A minibinder against an Actinomycetes STAS domain protein

The target is a STAS domain-containing protein from Actinomycetes. Its site is a mostly helical surface where leucine, valine and alanine side chains lie alongside positively charged lysine and arginine. All structures and binding effects described here are computed predictions, not measurements.

Target sequence: MAHGLQIHLHLDRGVPVLELTGDLDLTTADELRVHGRELVDAALDRTRSDAAGVSEPPAVVVLDASGVTFVDSSGLGAVVSILKRALAHRAGFSIAGSGPQLRARLAQTGLDRVVALHASTGEAVVAAIGPAADPNRRIPEGGHRAGRGDGAG

Starting minibinder, 78 residues: SNKRIDIDELIDFVKENSDLDDDSLEEIKEILEYLQEATPLSAEDASDLFNQLVVVLGEYPDIGEILEEFFKKNGYIN

In silico complex, binder last:
Amino acid sequence: MAHGLQIHLHLDRGVPVLELTGDLDLTTADELRVHGRELVDAALDRTRSDAAGVSEPPAVVVLDASGVTFVDSSGLGAVVSILKRALAHRAGFSIAGSGPQLRARLAQTGLDRVVALHASTGEAVVAAIGPAADPNRRIPEGGHRAGRGDGAG
Amino acid sequence: SNKRIDIDELIDFVKENSDLDDDSLEEIKEILEYLQEATPLSAEDASDLFNQLVVVLGEYPDIGEILEEFFKKNGYIN
């Protein structure tokens, strides 16, 4: 049986979101790795575009796992590869809509304490944008820093 | 209890015990800094950090064995 994975990279209010539908397994892991690199790179490119002397929040990316129906160790490895790239570039990494299989695997590896988990992409994106910042904090020359994985600051 | 790992010491240990290049060592350093910052001060112990690092860094050759030796040598795990 062919195990399918549909992958769609898009921006939600400026936050890169990689939407997944299907199985995360040996047959789909390499495709996820490729698109995962694109996901993180999109966040890094956006941050560079916004960084012309203005306070910038840390980049955050979202993996929308609400459509994921199966996860094995190979699939988890691909998710970890996305996390690894995000960490190496100090980008936050959130997972939205994780089902019981993915949550269980994250818990078994301790990564559930590292990755921000949200019930929905909407919640993950809101967290990634950060608190409703005072508009004056976006004035050029102003510095603003935020935590990783749970909001921009 | 505060079980923060000395990041520079760990990176030096990995450098001494591997053939990883400077770019890989910098990647590992950034990952370690992030993982240690993400851990709540009141809840973390070194076992959780060790397990996370082994998983996240698993593609680097022999990294699990190198990390285990460092953590045991310094009393962070048994």
């Amino acid at each position: 049986m062919a195990h399918g994975l549909q992958i769609h990279l898009h921006l939600d209010r400026g936050v890169p979101v990689l939407e997944l539908t299907g199985d995360l397994d040996l047959t789909t892991a390499d495709e996820l790795r490729v698109h995962g690199r694109e996901l993180v790179d999109a966040a890094l490119d956006r941050t560079r575009s916004d960084a012309a002397g203005v306070s910038e929040p840390p980049a955050v990316v979202v993996l929308d796992a609400s459509g994921v129906t199966f996860v094995d160790s190979s699939g988890l490895g691909a998710v970890v590869s996305i996390l690894k790239r995000a960490l190496a570039h100090r980008a936050g990494f959130s997972i939205a809509g994780s089902g019981p299989q993915l949550r269980a695997r994250l818990a078994q590896t301790g990564l559930d304490r590292v990755v921000a988990l949200h019930a929905s992409t909407g919640e993950a994106v809101v967290a990634a944008i950060g608190p409703a910042a005072d508009p004056n904090r976006r004035i050029p020359e102003g510095g603003h820093r935020a935590g990783r994985g749970d909001g921009a600051g | 209890s505060n079980k923060r790992i000395d990041i520079d010491e760990l990176i030096d240990f990995v450098k001494e015990n591997s053939d990883l290049d400077d770019d890989s060592l910098e990647e590992i350093k950034e990952i370690l800094e992030y993982l240690q910052e993400a851990t709540p001060l009141s809840a973390e112990d070194a076992s959780d950090l060790f397990n996370q690092l082994v998983v996240v860094l698993g593609e680097y050759p022999d990294i699990g064995e190198i990390l285990e030796e460092f953590f045991k040598k310094n009393g962070y795990i048994n």

At the start, the binder's second helix lays Ile31, Tyr34 and Leu35 against target Leu87, while its Glu30 and Glu33 form salt bridges with target Arg90. From the third helix, Gln52 hydrogen-bonds to the backbone of target Gly110, and Val55 rests on target Val80, Thr109 and Leu111. Binder Val56 and the loop residue Glu59 both meet target Lys84. Each mutant is made from, and compared with, the current lead, meaning the best design so far.

The first mutant combines I31Y and V55H and comes out far behind in the prediction. Binder Ile31 had touched target Lys84, Leu87 and Ala88, and Val55 the patch around target Leu111. With rings replacing both, the binder has no reliable placement. Crowding is plausible, but neither mutation can be blamed alone.

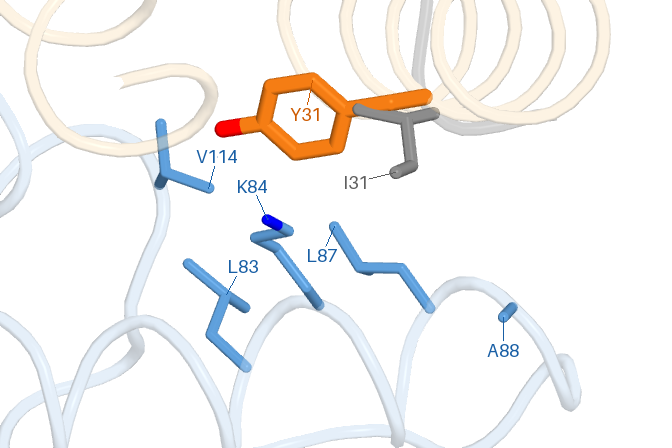
I31Y near target Lys84, Leu87 and Ala88, with the old side chain gray, the new one orange and target residues blue. The close-ups each come from a single predicted structure, whose polar contacts are dashed; a bond that most other predictions lack is treated as absent in the text.

E37Q with D48N leaves computed binding about level, and neither is kept. Binder loop position 37 has no stable target contact either way, and position 48, in the third helix, only grazes target Arg113 as aspartate or asparagine. Binder Gln52 loses its contact with target Val114.

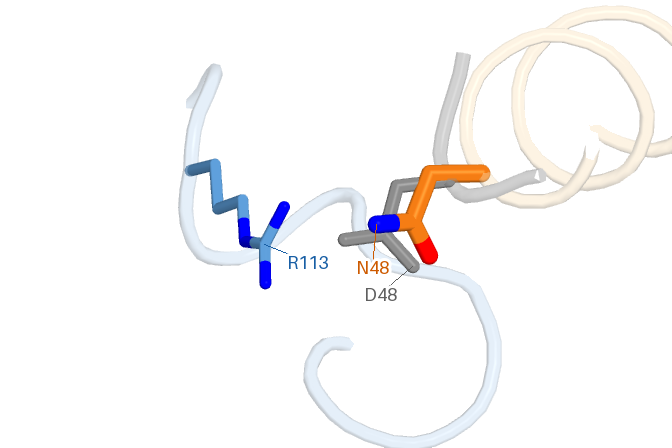
D48N beside target Arg113.

V56Y is expected to hurt severely. Binder Val56 sits against target Lys84, whereas the tyrosine mutant cannot be placed with confidence. The space between the helices may be too tight for a large ring.

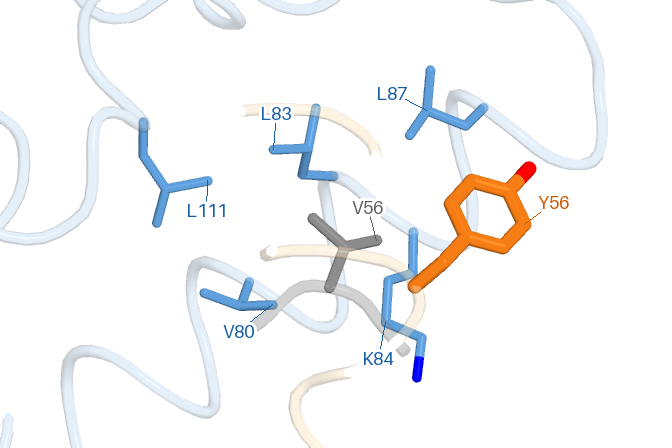
V56Y among target Val80, Leu83, Lys84, Leu87 and Leu111.

The predicted effect of E33N is neutral, and the starting design remains the lead. Asparagine gives up the salt bridge from binder Glu33 to target Arg90 and finds no replacement. That pair seems to contribute little, as is common where water competes for the charges.

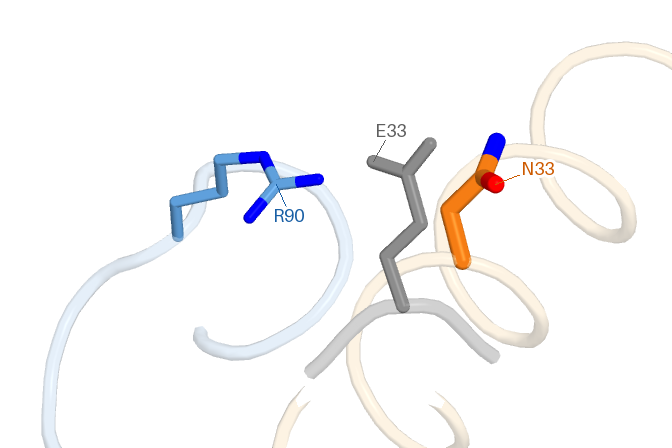
E33N beside target Arg90.

With E59K, computed binding goes down sharply. Binder Glu59 had paired with target Lys84, and no dependable pose remains after the charge reversal. Repulsion between the two lysines is a likely contributor.

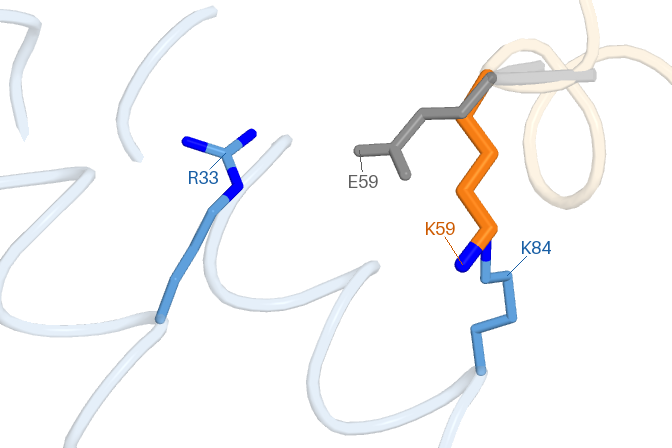
E59K near target Arg33 and Lys84, with the mutant laid onto the earlier design's pose.

I31V with E37P comes out ahead in the prediction and becomes the current lead. Binder Val31 keeps only target Ala88 of isoleucine's partners, and Pro37 makes no lasting contact. The binder shifts, bringing its Glu27 and Leu57 against target Lys84. The smaller side chain may allow better seating, or proline may stiffen the loop, but the two effects cannot be separated.

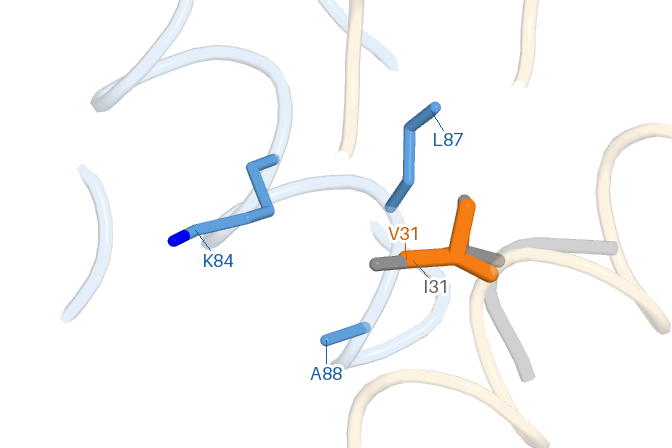
I31V with target Lys84, Leu87 and Ala88.

The modelled interface deteriorates greatly with L35V. Binder Leu35 spans target Leu87 and Val114, while valine reaches only Val114. In the shifted pose binder Tyr34 gains contacts, but Glu30 and Val31 leave target Ala88, and binder Glu33 parts from target Arg90. Leucine's reach appears to help position the second helix.

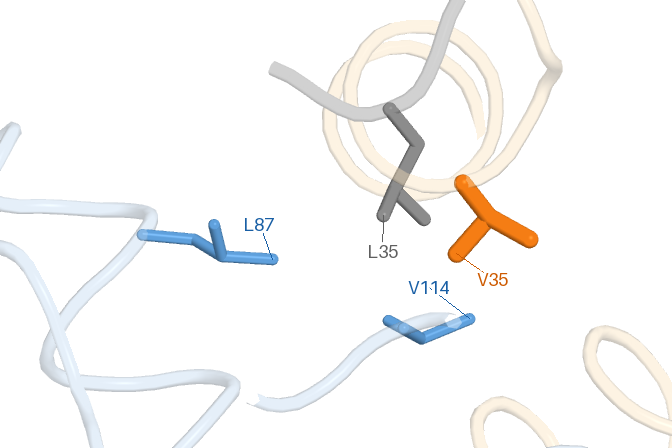
L35V with target Leu87 and Val114.

E59W has a strongly negative predicted effect. In the current lead, binder Glu59 bridges to both Arg33 and Lys84 of the target. Bulky, neutral tryptophan can form neither salt bridge, and no convincing complex emerges. Together with E59K, this suggests that the negative charge itself matters.

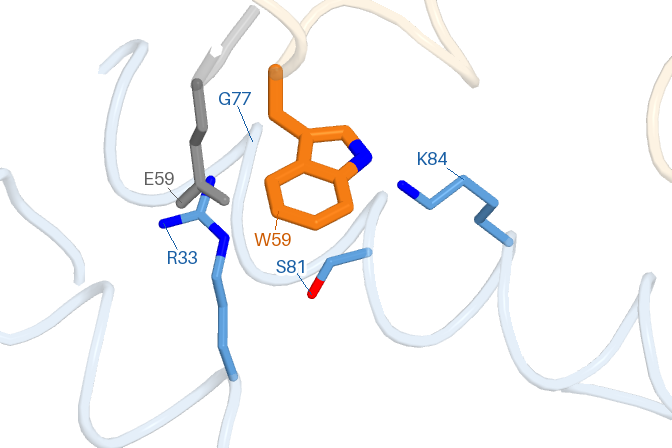
E59W near target Arg33, Gly77, Ser81 and Lys84.

The mutant carrying L35A and Y60F falls far behind in the prediction and has no trustworthy pose. Alanine removes most of the side chain that covered target Leu87 and Val114, while binder Tyr60, in a loop, had only brushed target Lys84. L35V makes position 35 the likelier cause, though Y60F is not tested alone.

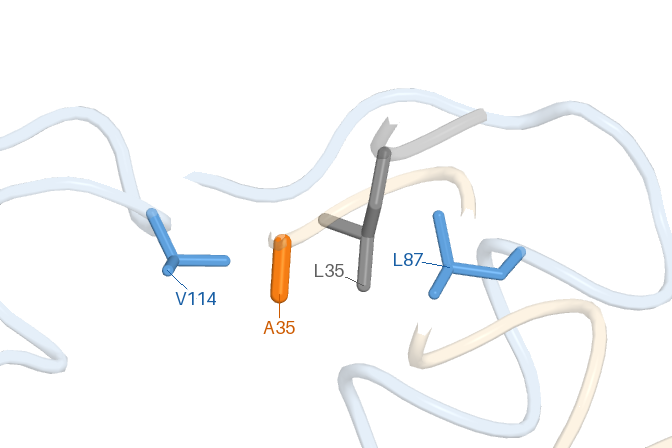
L35A with target Leu87 and Val114.

Y60W is expected to hurt. Tryptophan, like tyrosine, scarcely reaches target Lys84. The pose moves, however, and binder Glu59 settles against that lysine while losing its salt bridge to target Arg33, so the cost may be indirect.

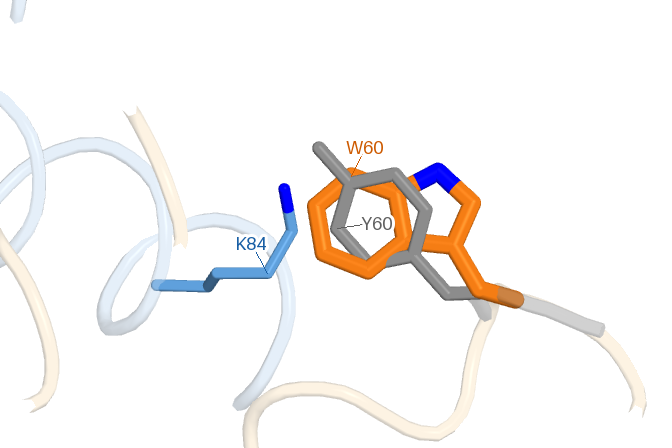
Y60W beside target Lys84, with the old binder laid onto the new pose.

D48Q makes little difference to computed binding and is not carried forward. Binder Asp48 forms a salt bridge with target Arg113 in the current lead. In a shifted pose, glutamine hydrogen-bonds to that arginine and lies against it, apparently an even trade.

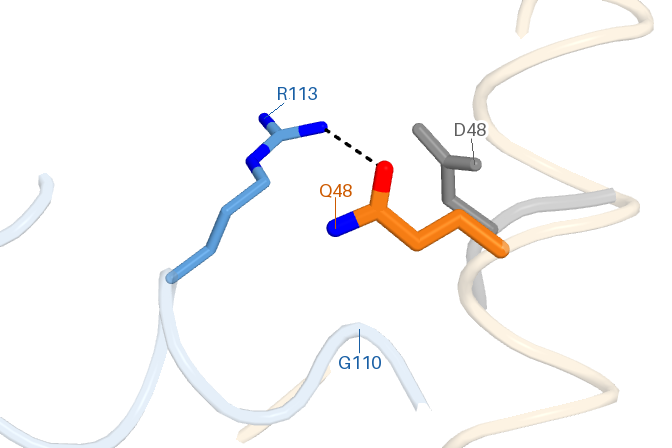
D48Q near target Gly110 and Arg113.

With E30L the modelled interface improves, and this mutant becomes the current lead. Binder Leu30 keeps the contact with target Ala88, while the pose shifts and both salt bridges to target Arg90, from binder positions 30 and 33, disappear. A nonpolar neighbour probably suits alanine's methyl group better, and pairing with Arg90 again looks dispensable.

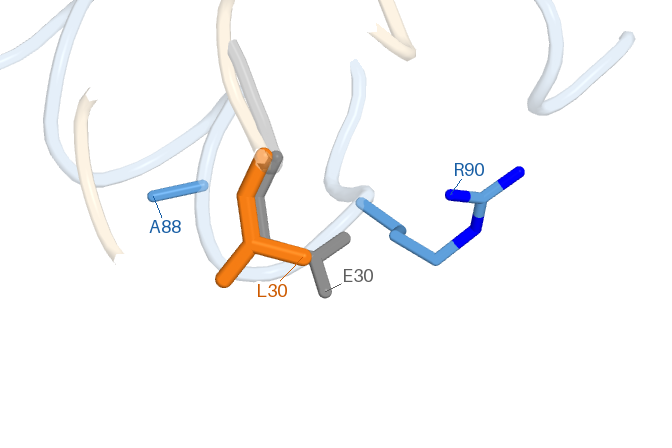
E30L with target Ala88 and Arg90.

Computed binding goes up with A38F, which joins the lead. Neither residue at this binder loop position holds a consistent target contact, so direct contacts do not explain the gain. As the pose shifts, binder Tyr34 gains target Leu83 and Val114, and binder Gln52 regains its hydrogen bond to target Gly110. Binder Leu35, Val55 and Leu57 lose touch with target Leu87, Leu111 and Lys84, respectively.

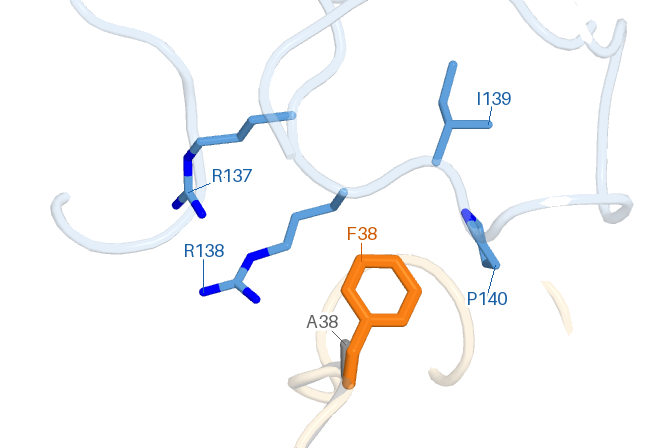
A38F near target Arg137, Arg138, Ile139 and Pro140, with the old binder laid onto the new pose.

The predicted effect of Y34A with E59D is positive, and both are carried forward. Binder Ala34 keeps target Leu87 but gives up Leu83 and Val114, and binder Asp59 bridges to target Lys84 but no longer to Arg33. The binder resettles, with its Val31 and Leu35 on target Leu87 and its Glu33 back at target Arg90. Binder Val56 loses target Val80 and Leu111, along with its backbone hydrogen bond to target Lys84. Shorter side chains may permit a closer fit around Leu87, though neither mutation can take the credit alone.

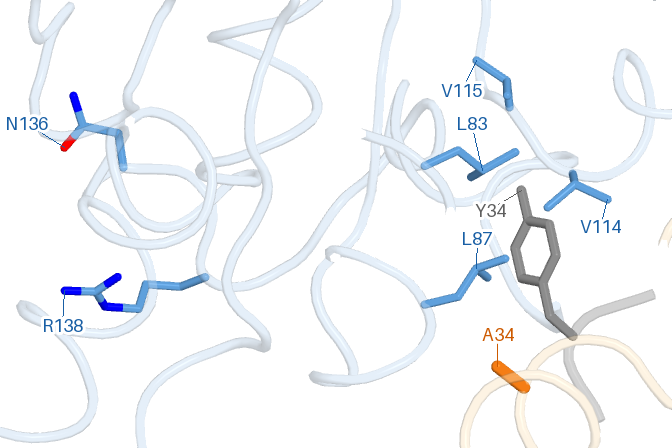
Y34A with target Leu83, Leu87, Val114 and nearby residues.

E27R sends computed binding steeply down. Binder Glu27, in the second helix, by now lies against target Lys84 and forms a salt bridge with it. The arginine mutant has no reliable pose, probably because, as with E59K, a positive charge faces that lysine.

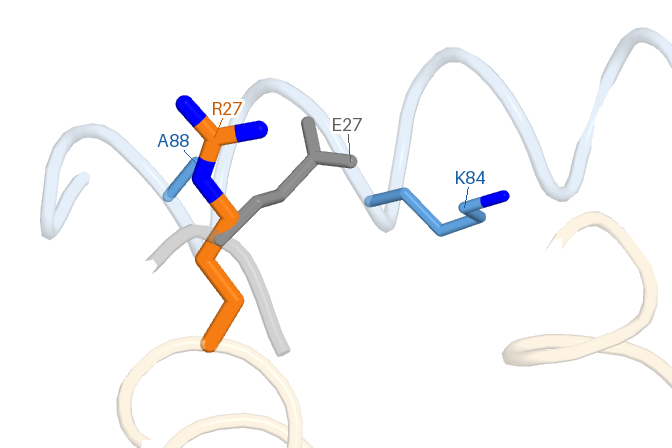
E27R near target Lys84 and Ala88.

L35F with D48M comes out behind in the prediction. Binder Phe35 still covers target Leu87 and Val114, while Met48 exchanges the salt bridge to target Arg113 for contact with target Gly110. Binder Val31 gains target Ala88, and binder Val56 trades target Leu87 for Leu111. The cost could lie in the ring's shape, the loss of a polar partner for Arg113, or both.

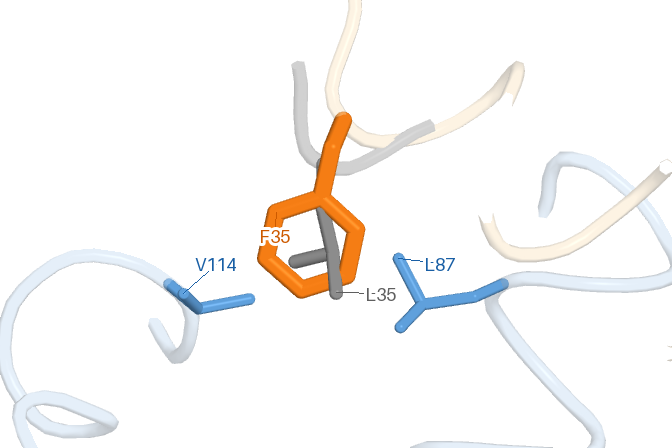
L35F with target Leu87 and Val114.

The best design overall carries E30L, I31V, Y34A, E37P, A38F and E59D. It comes out far ahead of the start in the prediction, and its interface is modelled with confidence.

Final sequence: SNKRIDIDELIDFVKENSDLDDDSLEEIKLVLEALQPFTPLSAEDASDLFNQLVVVLGDYPDIGEILEEFFKKNGYIN

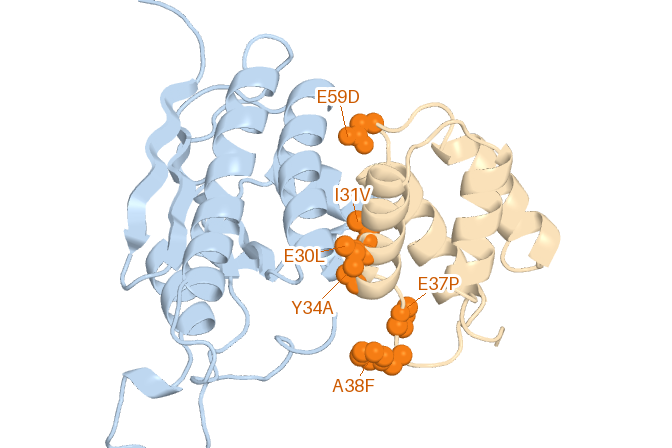
The final complex, with the target pale blue, the binder pale orange and side chains that differ from the start as orange spheres.

Against this target, the predictions favor modestly sized nonpolar side chains on the hydrophobic patch and acids around Lys84. On the binder's second helix, Leu30 covers target Ala88, Val31 and Ala34 meet target Leu87, and Leu35 spans target Leu87 and Val114. On the third, Val55 and Val56 supply compact packing, and Gln52, never varied, hydrogen-bonds to the backbone of target Gly110. Binder Glu27 and Asp59 both pair with target Lys84. The salt bridges to target Arg90 and Arg113 seem less important, although a polar residue at binder position 48 is the safer choice. Binder Phe38 is favored without a clear contact to explain it.

The predictions argue against a positive charge at binder position 27, giving up the acid at 59, shortening Leu35 and placing tryptophan at 60. They also disfavor a large ring at 56, and possibly rings at 31, 35 and 55, where the evidence comes only from paired mutations.